User: The target is a bacterial protein annotated as containing the DNA-binding domain of LexA, the repressor known for controlling the SOS response. The binder is a 94-residue miniprotein.
Target: MNAQQDATELDRLIRLYIYGRFLEDARPPTVEQTAEALQATSAAVTLAYERLARKRVLVLERGGREIRMAMPFSAVETPFEVRAIERQWYANCAWDALGIPAMLNCDARIVTRCGDCGEPVTVAVMDGEVVGGKEVIHFAVPALRWWEDIVFT
Starting binder: MQIIEIDDDGELVIADYNGNLYIFDLSDDTLYARNDDDDIEITDDDDDDVDDEISFIFMLARQIFQWFRILIDLFGDKSENFVSFINSIFKYIR

This is the structural model for those sequences.
Amino acid sequence: MNAQQDATELDRLIRLYIYGRFLEDARPPTVEQTAEALQATSAAVTLAYERLARKRVLVLERGGREIRMAMPFSAVETPFEVRAIERQWYANCAWDALGIPAMLNCDARIVTRCGDCGEPVTVAVMDGEVVGGKEVIHFAVPALRWWEDIVFT
Amino acid sequence: MQIIEIDDDGELVIADYNGNLYIFDLSDDTLYARNDDDDIEITDDDDDDVDDEISFIFMLARQIFQWFRILIDLFGDKSENFVSFINSIFKYIR
Repeated sequence: MNAQQDATELDRLIRLYIYGRFLEDARPPTVEQTAEALQATSAAVTLAYERLARKRVLVLERGGREIRMAMPFSAVETPFEVRAIERQWYANCAWDALGIPAMLNCDARIVTRCGDCGEPVTVAVMDGEVVGGKEVIHFAVPALRWWEDIVFT
Repeated sequence: MQIIEIDDDGELVIADYNGNLYIFDLSDDTLYARNDDDDIEITDDDDDDVDDEISFIFMLARQIFQWFRILIDLFGDKSENFVSFINSIFKYIR
């Protein structure tokens, strides 16, 4: 077994651990926590985080060490709060906020604000469908054209 | 747009509103457009050659597939519910 195959498996296990910690704690593990949990060195975990970030799985904080985002989850508060299964998370945008109930296969409430008027809005996901608040789902600028068709009132 | 297939081998197939098929390969993060005869690799190395719709499909496929990969790794095979929900969101896009 060569070093690239070992690094690929380590990256998979680290990704699983990161997402498990987000699901349980609403926060990412530090490099040191991941290293201890997987019995790996902090140096190996740091390199794995960097590889995952190059694949657009993670966004790291400035300095390249700690996780700022693991899509769809945000490590920091955002205007997109997702509440489901007696837990809550922050998402990075409206699309990511829908990704959380998609991954969990569960009902959810997304608490955010109307992009037009600034008023609080709840978007509900029930039985695999978006209900209520659909008119205020907006994307970040790079996907603006596609999501303009979603945001229509 | 609609997910047509997502499979265990790591391919995601999306149809656009015109019926054009796009295949995203998990193993190397490659997007292909399928014409009648061949799969043609799509790259974003030259911005002049990539239109906004293809860039959007690329971004969308990558995010959907990353979420699917995590779903499978954490929960096993729940792909039917995932595909159904993503397609329901696409249903409200005009």
What does the site look like?

Advisor: It is a mostly greasy surface with charged edges. Target helices supply Leu16, Tyr19, Trp95, Leu98 and Met103, with Arg12 and Arg15 alongside. Target loops add Arg56, Val57, Met71 and Pro72, and a strand adds Val130. The binder meets this with two helices: the first covers roughly residues 55 to 75, the second 81 to 93. All structures here are models, and every verdict on binding is a prediction computed from the modelled interface, not a measurement. The starting design is the first reference.

User: The first mutant carries Phe82Tyr and Phe90Lys, both in the binder's second helix. What happens?

Advisor: In the reference, Phe82 rests on the target's Ala102 and Phe90 on its Trp95. The mutant comes out behind in the prediction, so the reference stays. The model gives no reliable placement for it, so new contacts can't be read. One plausible cost is the loss of an aromatic ring beside Trp95, where lysine brings a charge instead.

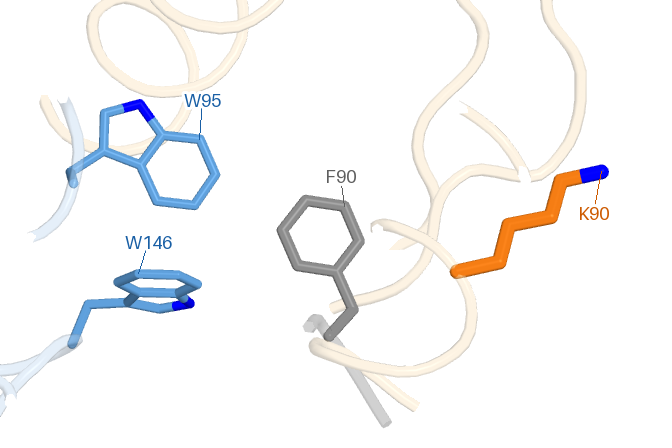
Close-up of Phe90Lys laid onto the earlier design's pose, old side chain gray, new one orange, and target residues Trp95 and Trp146 blue. In every panel, a dashed line is a polar contact in that particular model; the text counts only contacts that most of the models share.

User: Next, Phe56Gly with Gln63Ser, both in the first helix.

Advisor: Phe56 lies against the target's Trp147, while Gln63 hydrogen-bonds to Trp95. This pair is favored by the calculation and becomes the new reference. Gly56 only grazes Ala143 and Leu144. Ser63 keeps the hydrogen bond to Trp95 and also touches Met71, perhaps because a small polar side chain suits that spot. The contacts don't explain why giving up Phe56 is tolerated.

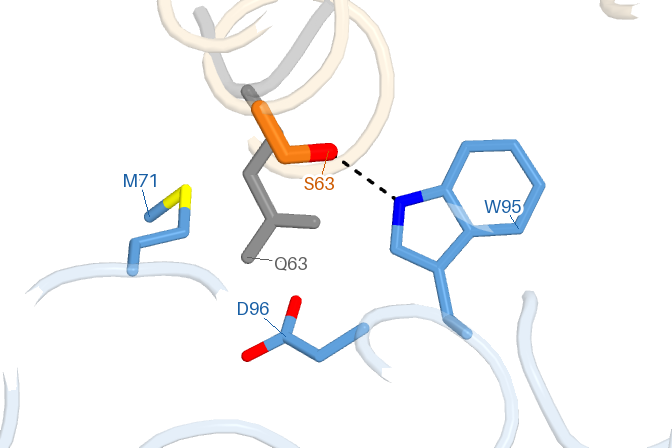
Close-up of Gln63Ser with target residues Met71, Trp95 and Asp96.

User: Then Trp67Phe and Arg69Asp, again in the first helix?

Advisor: Trp67 is a broad anchor, touching Pro72, Trp95, Asp96, Gly99 and Met103 of the target. Arg69 sits beside the target's Arg15, like charge against like. The double mutant is a poorer predicted binder, and the reference is kept. Asp69 does form a salt bridge with Arg15, but Phe67 loses Asp96 and Met103 while gaining Met71. The smaller ring probably fills less of the site, though the pair can't prove which substitution is at fault.

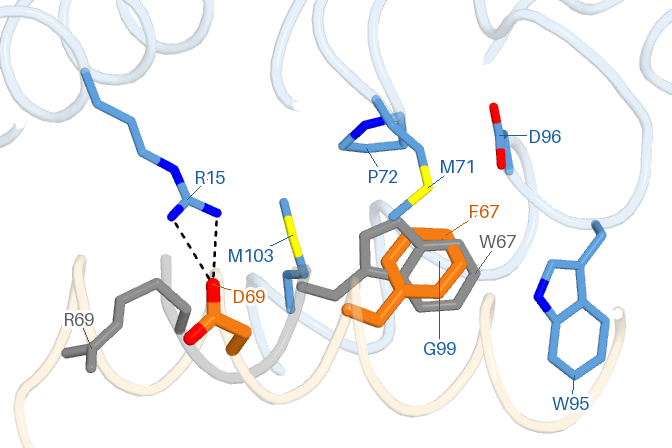
Close-up of Trp67Phe and Arg69Asp with target residues Arg15, Met71, Pro72, Trp95, Asp96, Gly99 and Met103.

User: What if Arg69Asp is paired with Ser55Phe instead, leaving Trp67 alone?

Advisor: Ser55, at the start of the first helix, only brushes the target's Leu144, and Arg69 still faces Arg15. Here the modelled interaction gets stronger, and this mutant becomes the reference. Phe55 now reaches Trp147, and Asp69 forms a salt bridge with Arg15. Replacing a like charge with an opposite one is a likely contributor, but the two substitutions aren't separated.

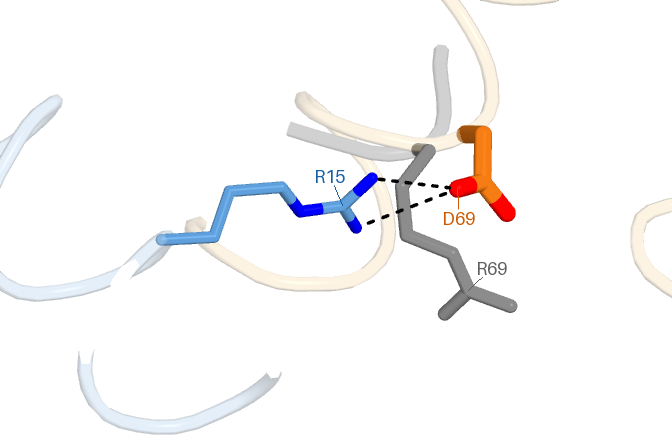
Close-up of Arg69Asp with the target's Arg15.

User: Now Gln66Leu in the first helix and Ile93Leu near the end of the second.

Advisor: Gln66's side chain hydrogen-bonds to the backbone of the target's Arg56, and Ile93 touches Val141. The substitutions are together predicted to strengthen binding, so they are carried forward. Leu66 gives up the hydrogen bond and settles on Val57 and Met71; Leu93 moves to Ile137. A greasy side chain at 66 plausibly suits those greasy neighbors, though credit belongs to the pair.

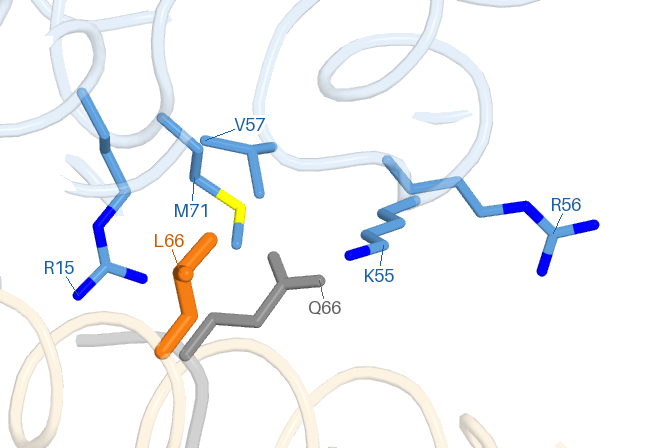
Close-up of Gln66Leu with target residues Arg15, Lys55, Arg56, Val57 and Met71.

User: Against that reference, how do Arg62His and Trp67Phe do?

Advisor: Arg62, in the first helix, lies along the target's Arg56 and hydrogen-bonds to the backbone of Lys55 and Arg56. Trp67 keeps its five contacts from before. The mutant is disfavored by the calculation, and the reference stands. His62 preserves the listed contacts of Arg62, whereas Phe67 loses Trp95 and Asp96 and picks up Met71. That makes the smaller ring the likelier problem, without proving it.

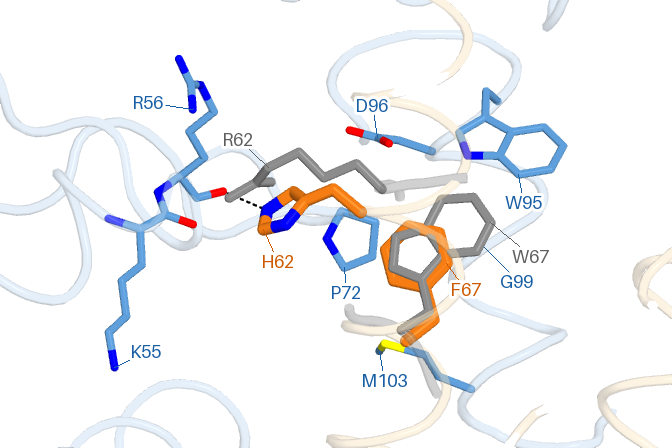
Close-up of Trp67Phe and Arg62His with target residues Lys55, Arg56, Pro72, Trp95, Asp96, Gly99 and Met103.

User: Trp67Phe with Ile70Phe, then. One ring shrinks and another appears a turn along the helix.

Advisor: Ile70 touches the target's Arg15, Tyr19 and Met103, close to Trp67's own patch. In the prediction this mutant comes out far behind, and it isn't adopted. No dependable pose emerges, so there are no new contacts to compare. A larger side chain at 70 may crowd the space isoleucine fills, on top of whatever the smaller ring at 67 costs.

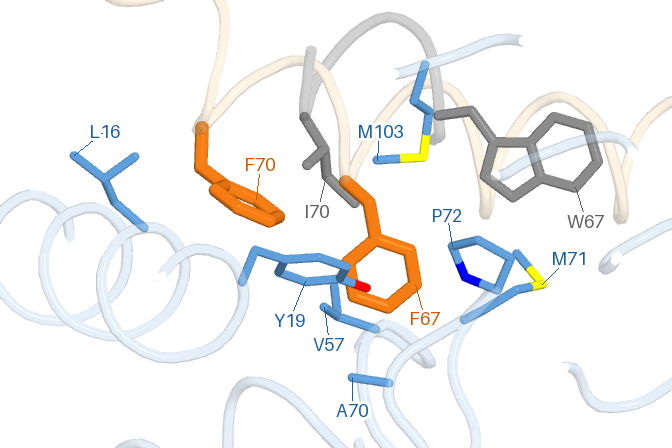
Close-up of Trp67Phe and Ile70Phe laid onto the earlier design's pose, with target residues Leu16, Tyr19, Val57, Ala70, Met71, Pro72 and Met103.

User: Does Trp67Phe fare differently beside Thr43Ile, which sits in a loop?

Advisor: Thr43 makes no lasting contact with the target, so Trp67 is the only interface residue replaced. Binding is predicted to weaken greatly, and the reference is unchanged. Ile43 stays clear of the target too. Phe67 keeps all but Asp96 and adds Met71, while Leu66 loses Val57 and Leu74 loses Leu23. Reduced ring size may contribute, but these contacts don't account for so large a drop.

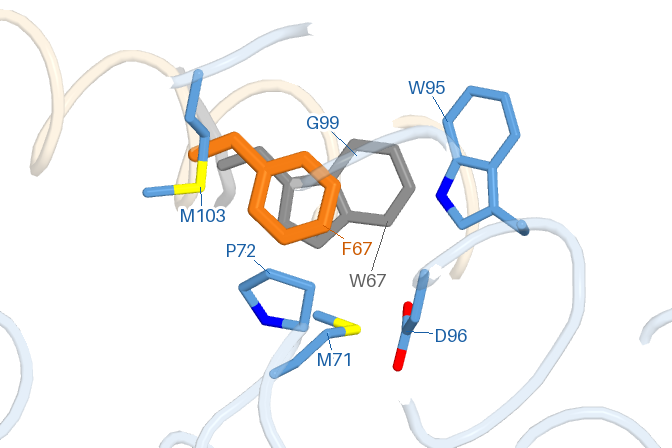
Close-up of Trp67Phe with target residues Met71, Pro72, Trp95, Asp96, Gly99 and Met103.

User: And Trp67Phe with Gln2Arg, in the binder's first strand?

Advisor: Gln2 is likewise away from the target, and Trp67 has its usual contacts. The mutant is a much poorer predicted binder, so the reference holds. Arg2 finds no partner on the target. Phe67 retains every contact of Trp67 and adds Met71, yet Asp73 loses its salt bridge with Arg12. A smaller ring could still fill the site less well, but the contact list leaves the size of the fall unexplained.

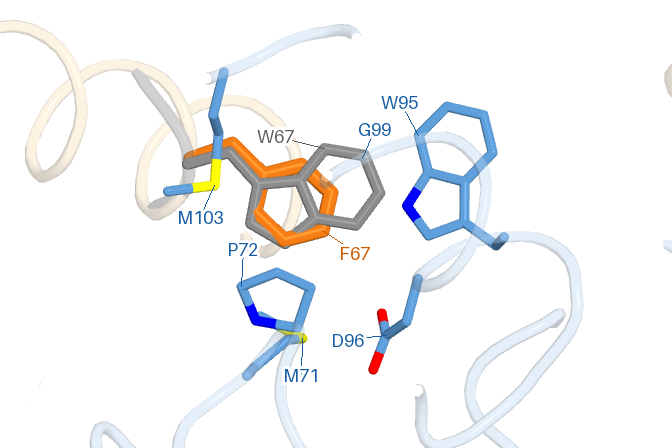
Close-up of Trp67Phe beside target residues Met71, Pro72, Trp95, Asp96, Gly99 and Met103.

User: Let's leave Trp67 in place and try Asp69Gln with Ile70Phe.

Advisor: Asp69 holds the salt bridge with the target's Arg15, and Ile70 touches Arg15, Tyr19 and Met103. The calculation strongly disfavors this pair, and the reference remains. Again the model yields no trustworthy placement. Glutamine is neutral and can't replace the salt bridge, and phenylalanine may be too bulky at 70; the two effects can't be separated.

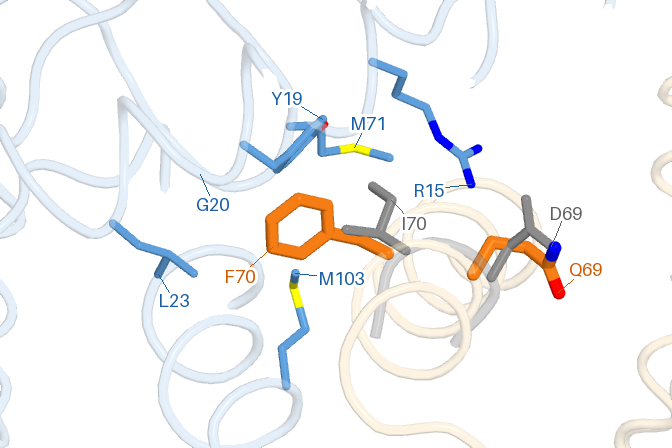
Close-up of Ile70Phe and Asp69Gln laid onto the earlier design's pose, with target residues Arg15, Tyr19, Gly20, Leu23, Met71 and Met103.

User: What about Asp69Trp together with Ser88His in the second helix?

Advisor: Besides Asp69's salt bridge, this changes Ser88, whose side chain hydrogen-bonds to the backbone of the target's Gly128. The modelled interaction gets weaker, and the reference is retained. Trp69 lies against Arg15 without an opposite charge to offer, a plausible loss. His88 touches Glu129 and Val130 and hydrogen-bonds to Val130's backbone instead.

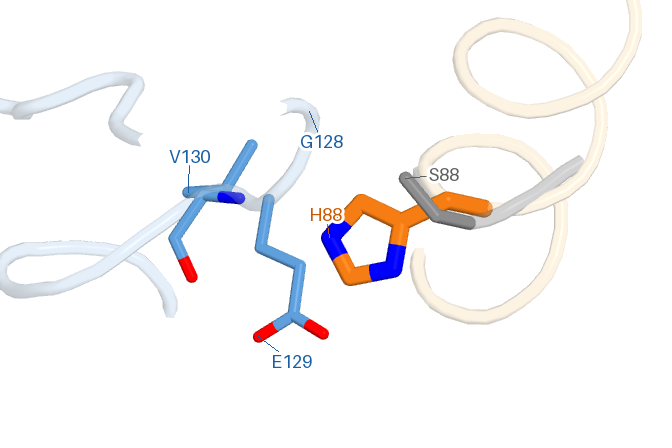
Close-up of Ser88His with target residues Gly128, Glu129 and Val130.

User: Ile70Ala and Phe75Ile make two side chains smaller. Is there room for that?

Advisor: Ile70 has its three contacts, and Phe75, at the end of the first helix, rests on the target's Leu104. The mutant falls far behind in the prediction and is set aside. Ala70 keeps only Tyr19, and Ile75 has just a faint contact with Met103. Lost greasy contact is the likely reason, shared between the two positions.

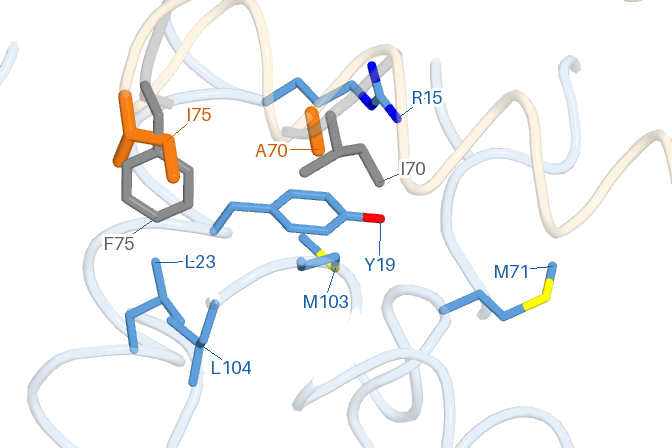
Close-up of Ile70Ala and Phe75Ile with target residues Arg15, Tyr19, Leu23, Met71, Met103 and Leu104.

User: Leu66Phe with Leu71Gln?

Advisor: Leu66 touches the target's Val57 and Met71; Leu71 touches Met103. Together the substitutions are predicted to weaken binding, and neither is carried forward. Phe66 keeps both contacts and adds Arg15, and Gln71 stays on Met103. Elsewhere, the salt bridge between the binder's Asp29 and the target's Arg56 disappears, which may be part of the cost.

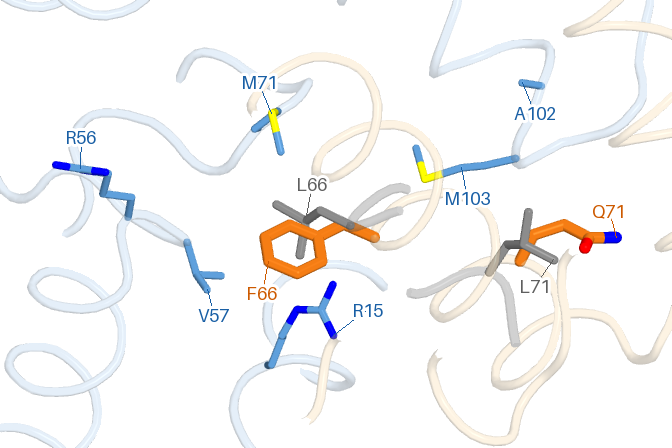
Close-up of Leu66Phe and Leu71Gln with target residues Arg15, Arg56, Val57, Met71, Ala102 and Met103.

User: Leu71Phe with Leu93Val, then?

Advisor: Leu71 sits on Met103 and Leu93 on Ile137. This is another poorer predicted binder, leaving the reference as it was. Phe71 gains Asn105 beside Met103, but Val93 makes no stable contact, and the whole binder shifts. The shorter side chain at 93 may matter, though the shift prevents a clean assignment.

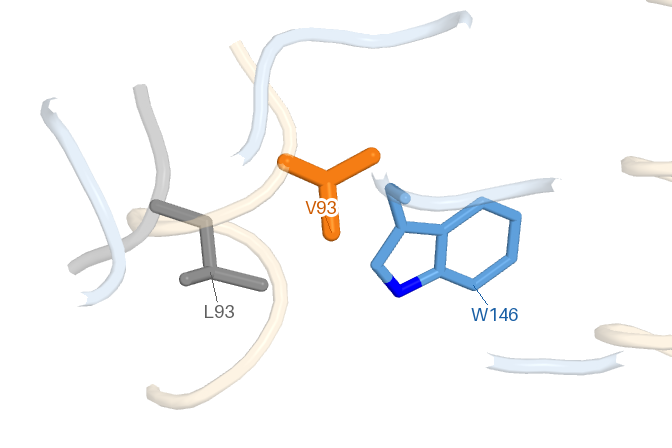
Close-up of Leu93Val, with the old binder laid onto the new pose and the target's Trp146 shown.

User: Asp29Glu keeps the charge in the fourth strand. How does it do with Arg62Gln?

Advisor: Asp29 forms a salt bridge with the target's Arg56, which Arg62 also touches while hydrogen-bonding to the backbone of Lys55 and Arg56. The pair comes out behind in the prediction, so the reference stays. Glu29 loses the salt bridge and only skims Lys55; Gln62 keeps Arg56 but not the hydrogen bonds. Losing these polar links is a reasonable explanation.

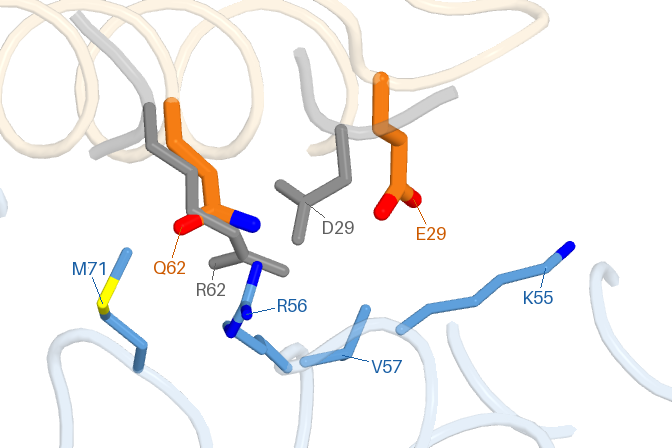
Close-up of Arg62Gln and Asp29Glu with target residues Lys55, Arg56, Val57 and Met71.

User: Arg62Trp and Phe85Tyr?

Advisor: Phe85, in the second helix, touches the target's Ala102, Val125, Gly128 and Val130; Arg62 is as before. The calculation disfavors the mutant, and it isn't kept. Trp62 preserves the hydrogen bonds and adds Val57. Tyr85 loses Val130 but gains Leu98, Pro101 and a hydrogen bond to Leu98's backbone. Asp44 replaces Asp29 as Arg56's salt-bridge partner. With gains this evident, the contacts don't explain the result.

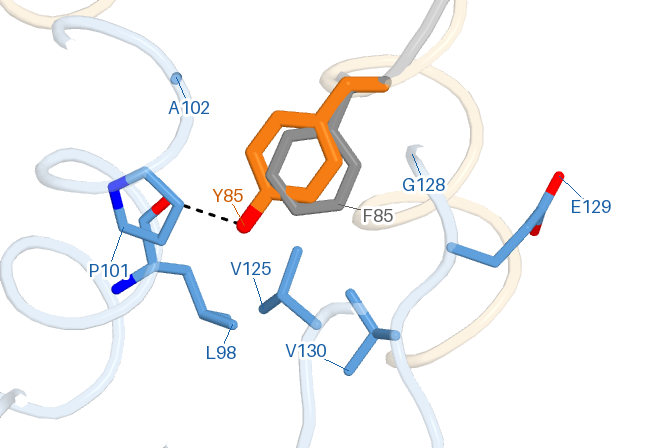
Close-up of Phe85Tyr with target residues Leu98, Pro101, Ala102, Val125, Gly128, Glu129 and Val130.

User: And Ser88His with Tyr92Glu, both in the second helix?

Advisor: Ser88 hydrogen-bonds to Gly128's backbone. Tyr92 touches Val130 and Lys134, and its side chain hydrogen-bonds to Gly132's backbone. The mutant comes out level in the prediction, so the reference is not replaced. His88 moves to Glu129 and Val130's backbone, while Glu92 forms a salt bridge with Lys134. That opposite-charge pairing may offset the lost tyrosine contacts.

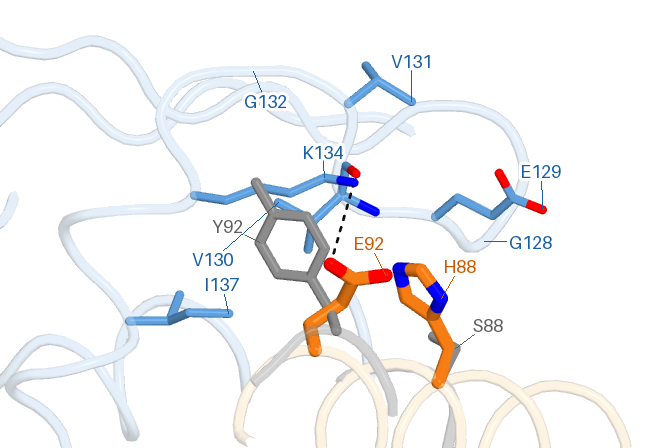
Close-up of Tyr92Glu and Ser88His with target residues Gly128, Glu129, Val130, Val131, Gly132, Lys134 and Ile137.

User: Which design is the overall best?

Advisor: It is the reference set by Gln66Leu and Ile93Leu, which also carries Phe56Gly, Gln63Ser, Ser55Phe and Arg69Asp. It is predicted to bind far better than the starting design.
Final binder: MQIIEIDDDGELVIADYNGNLYIFDLSDDTLYARNDDDDIEITDDDDDDVDDEIFGIFMLARSIFLWFDILIDLFGDKSENFVSFINSIFKYLR

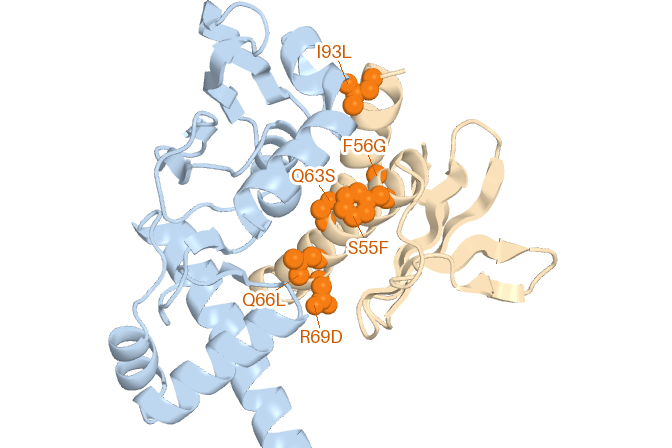
The whole final complex, target pale blue and binder pale orange, with side chains that differ from the start as orange spheres.

User: So what does this target want from a binder?

Advisor: The predictions favor a greasy first helix with well-placed charges. Keep tryptophan at 67: phenylalanine is in five losing mutants, two of them with partners away from the target. Keep isoleucine at 70, since both larger phenylalanine and smaller alanine appear in large losses. Put aspartate at 69 to face Arg15; it loses only alongside Trp67Phe, while neutral glutamine and tryptophan sit in losing pairs.

Leucine is the better-supported choice at 66, 71 and 93, and arginine at 62, with Asp29 facing Arg56. Small residues at 56 and 63 belong to a favored pair. In the second helix, aromatic residues at 82, 85 and 90 fit the greasy surface, while 88 and 92 seem more tolerant as a pair. Avoid shrinking the anchors, crowding 70, or giving up the charge facing Arg15. Most of these substitutions were tested in pairs, so single-position lessons remain tentative.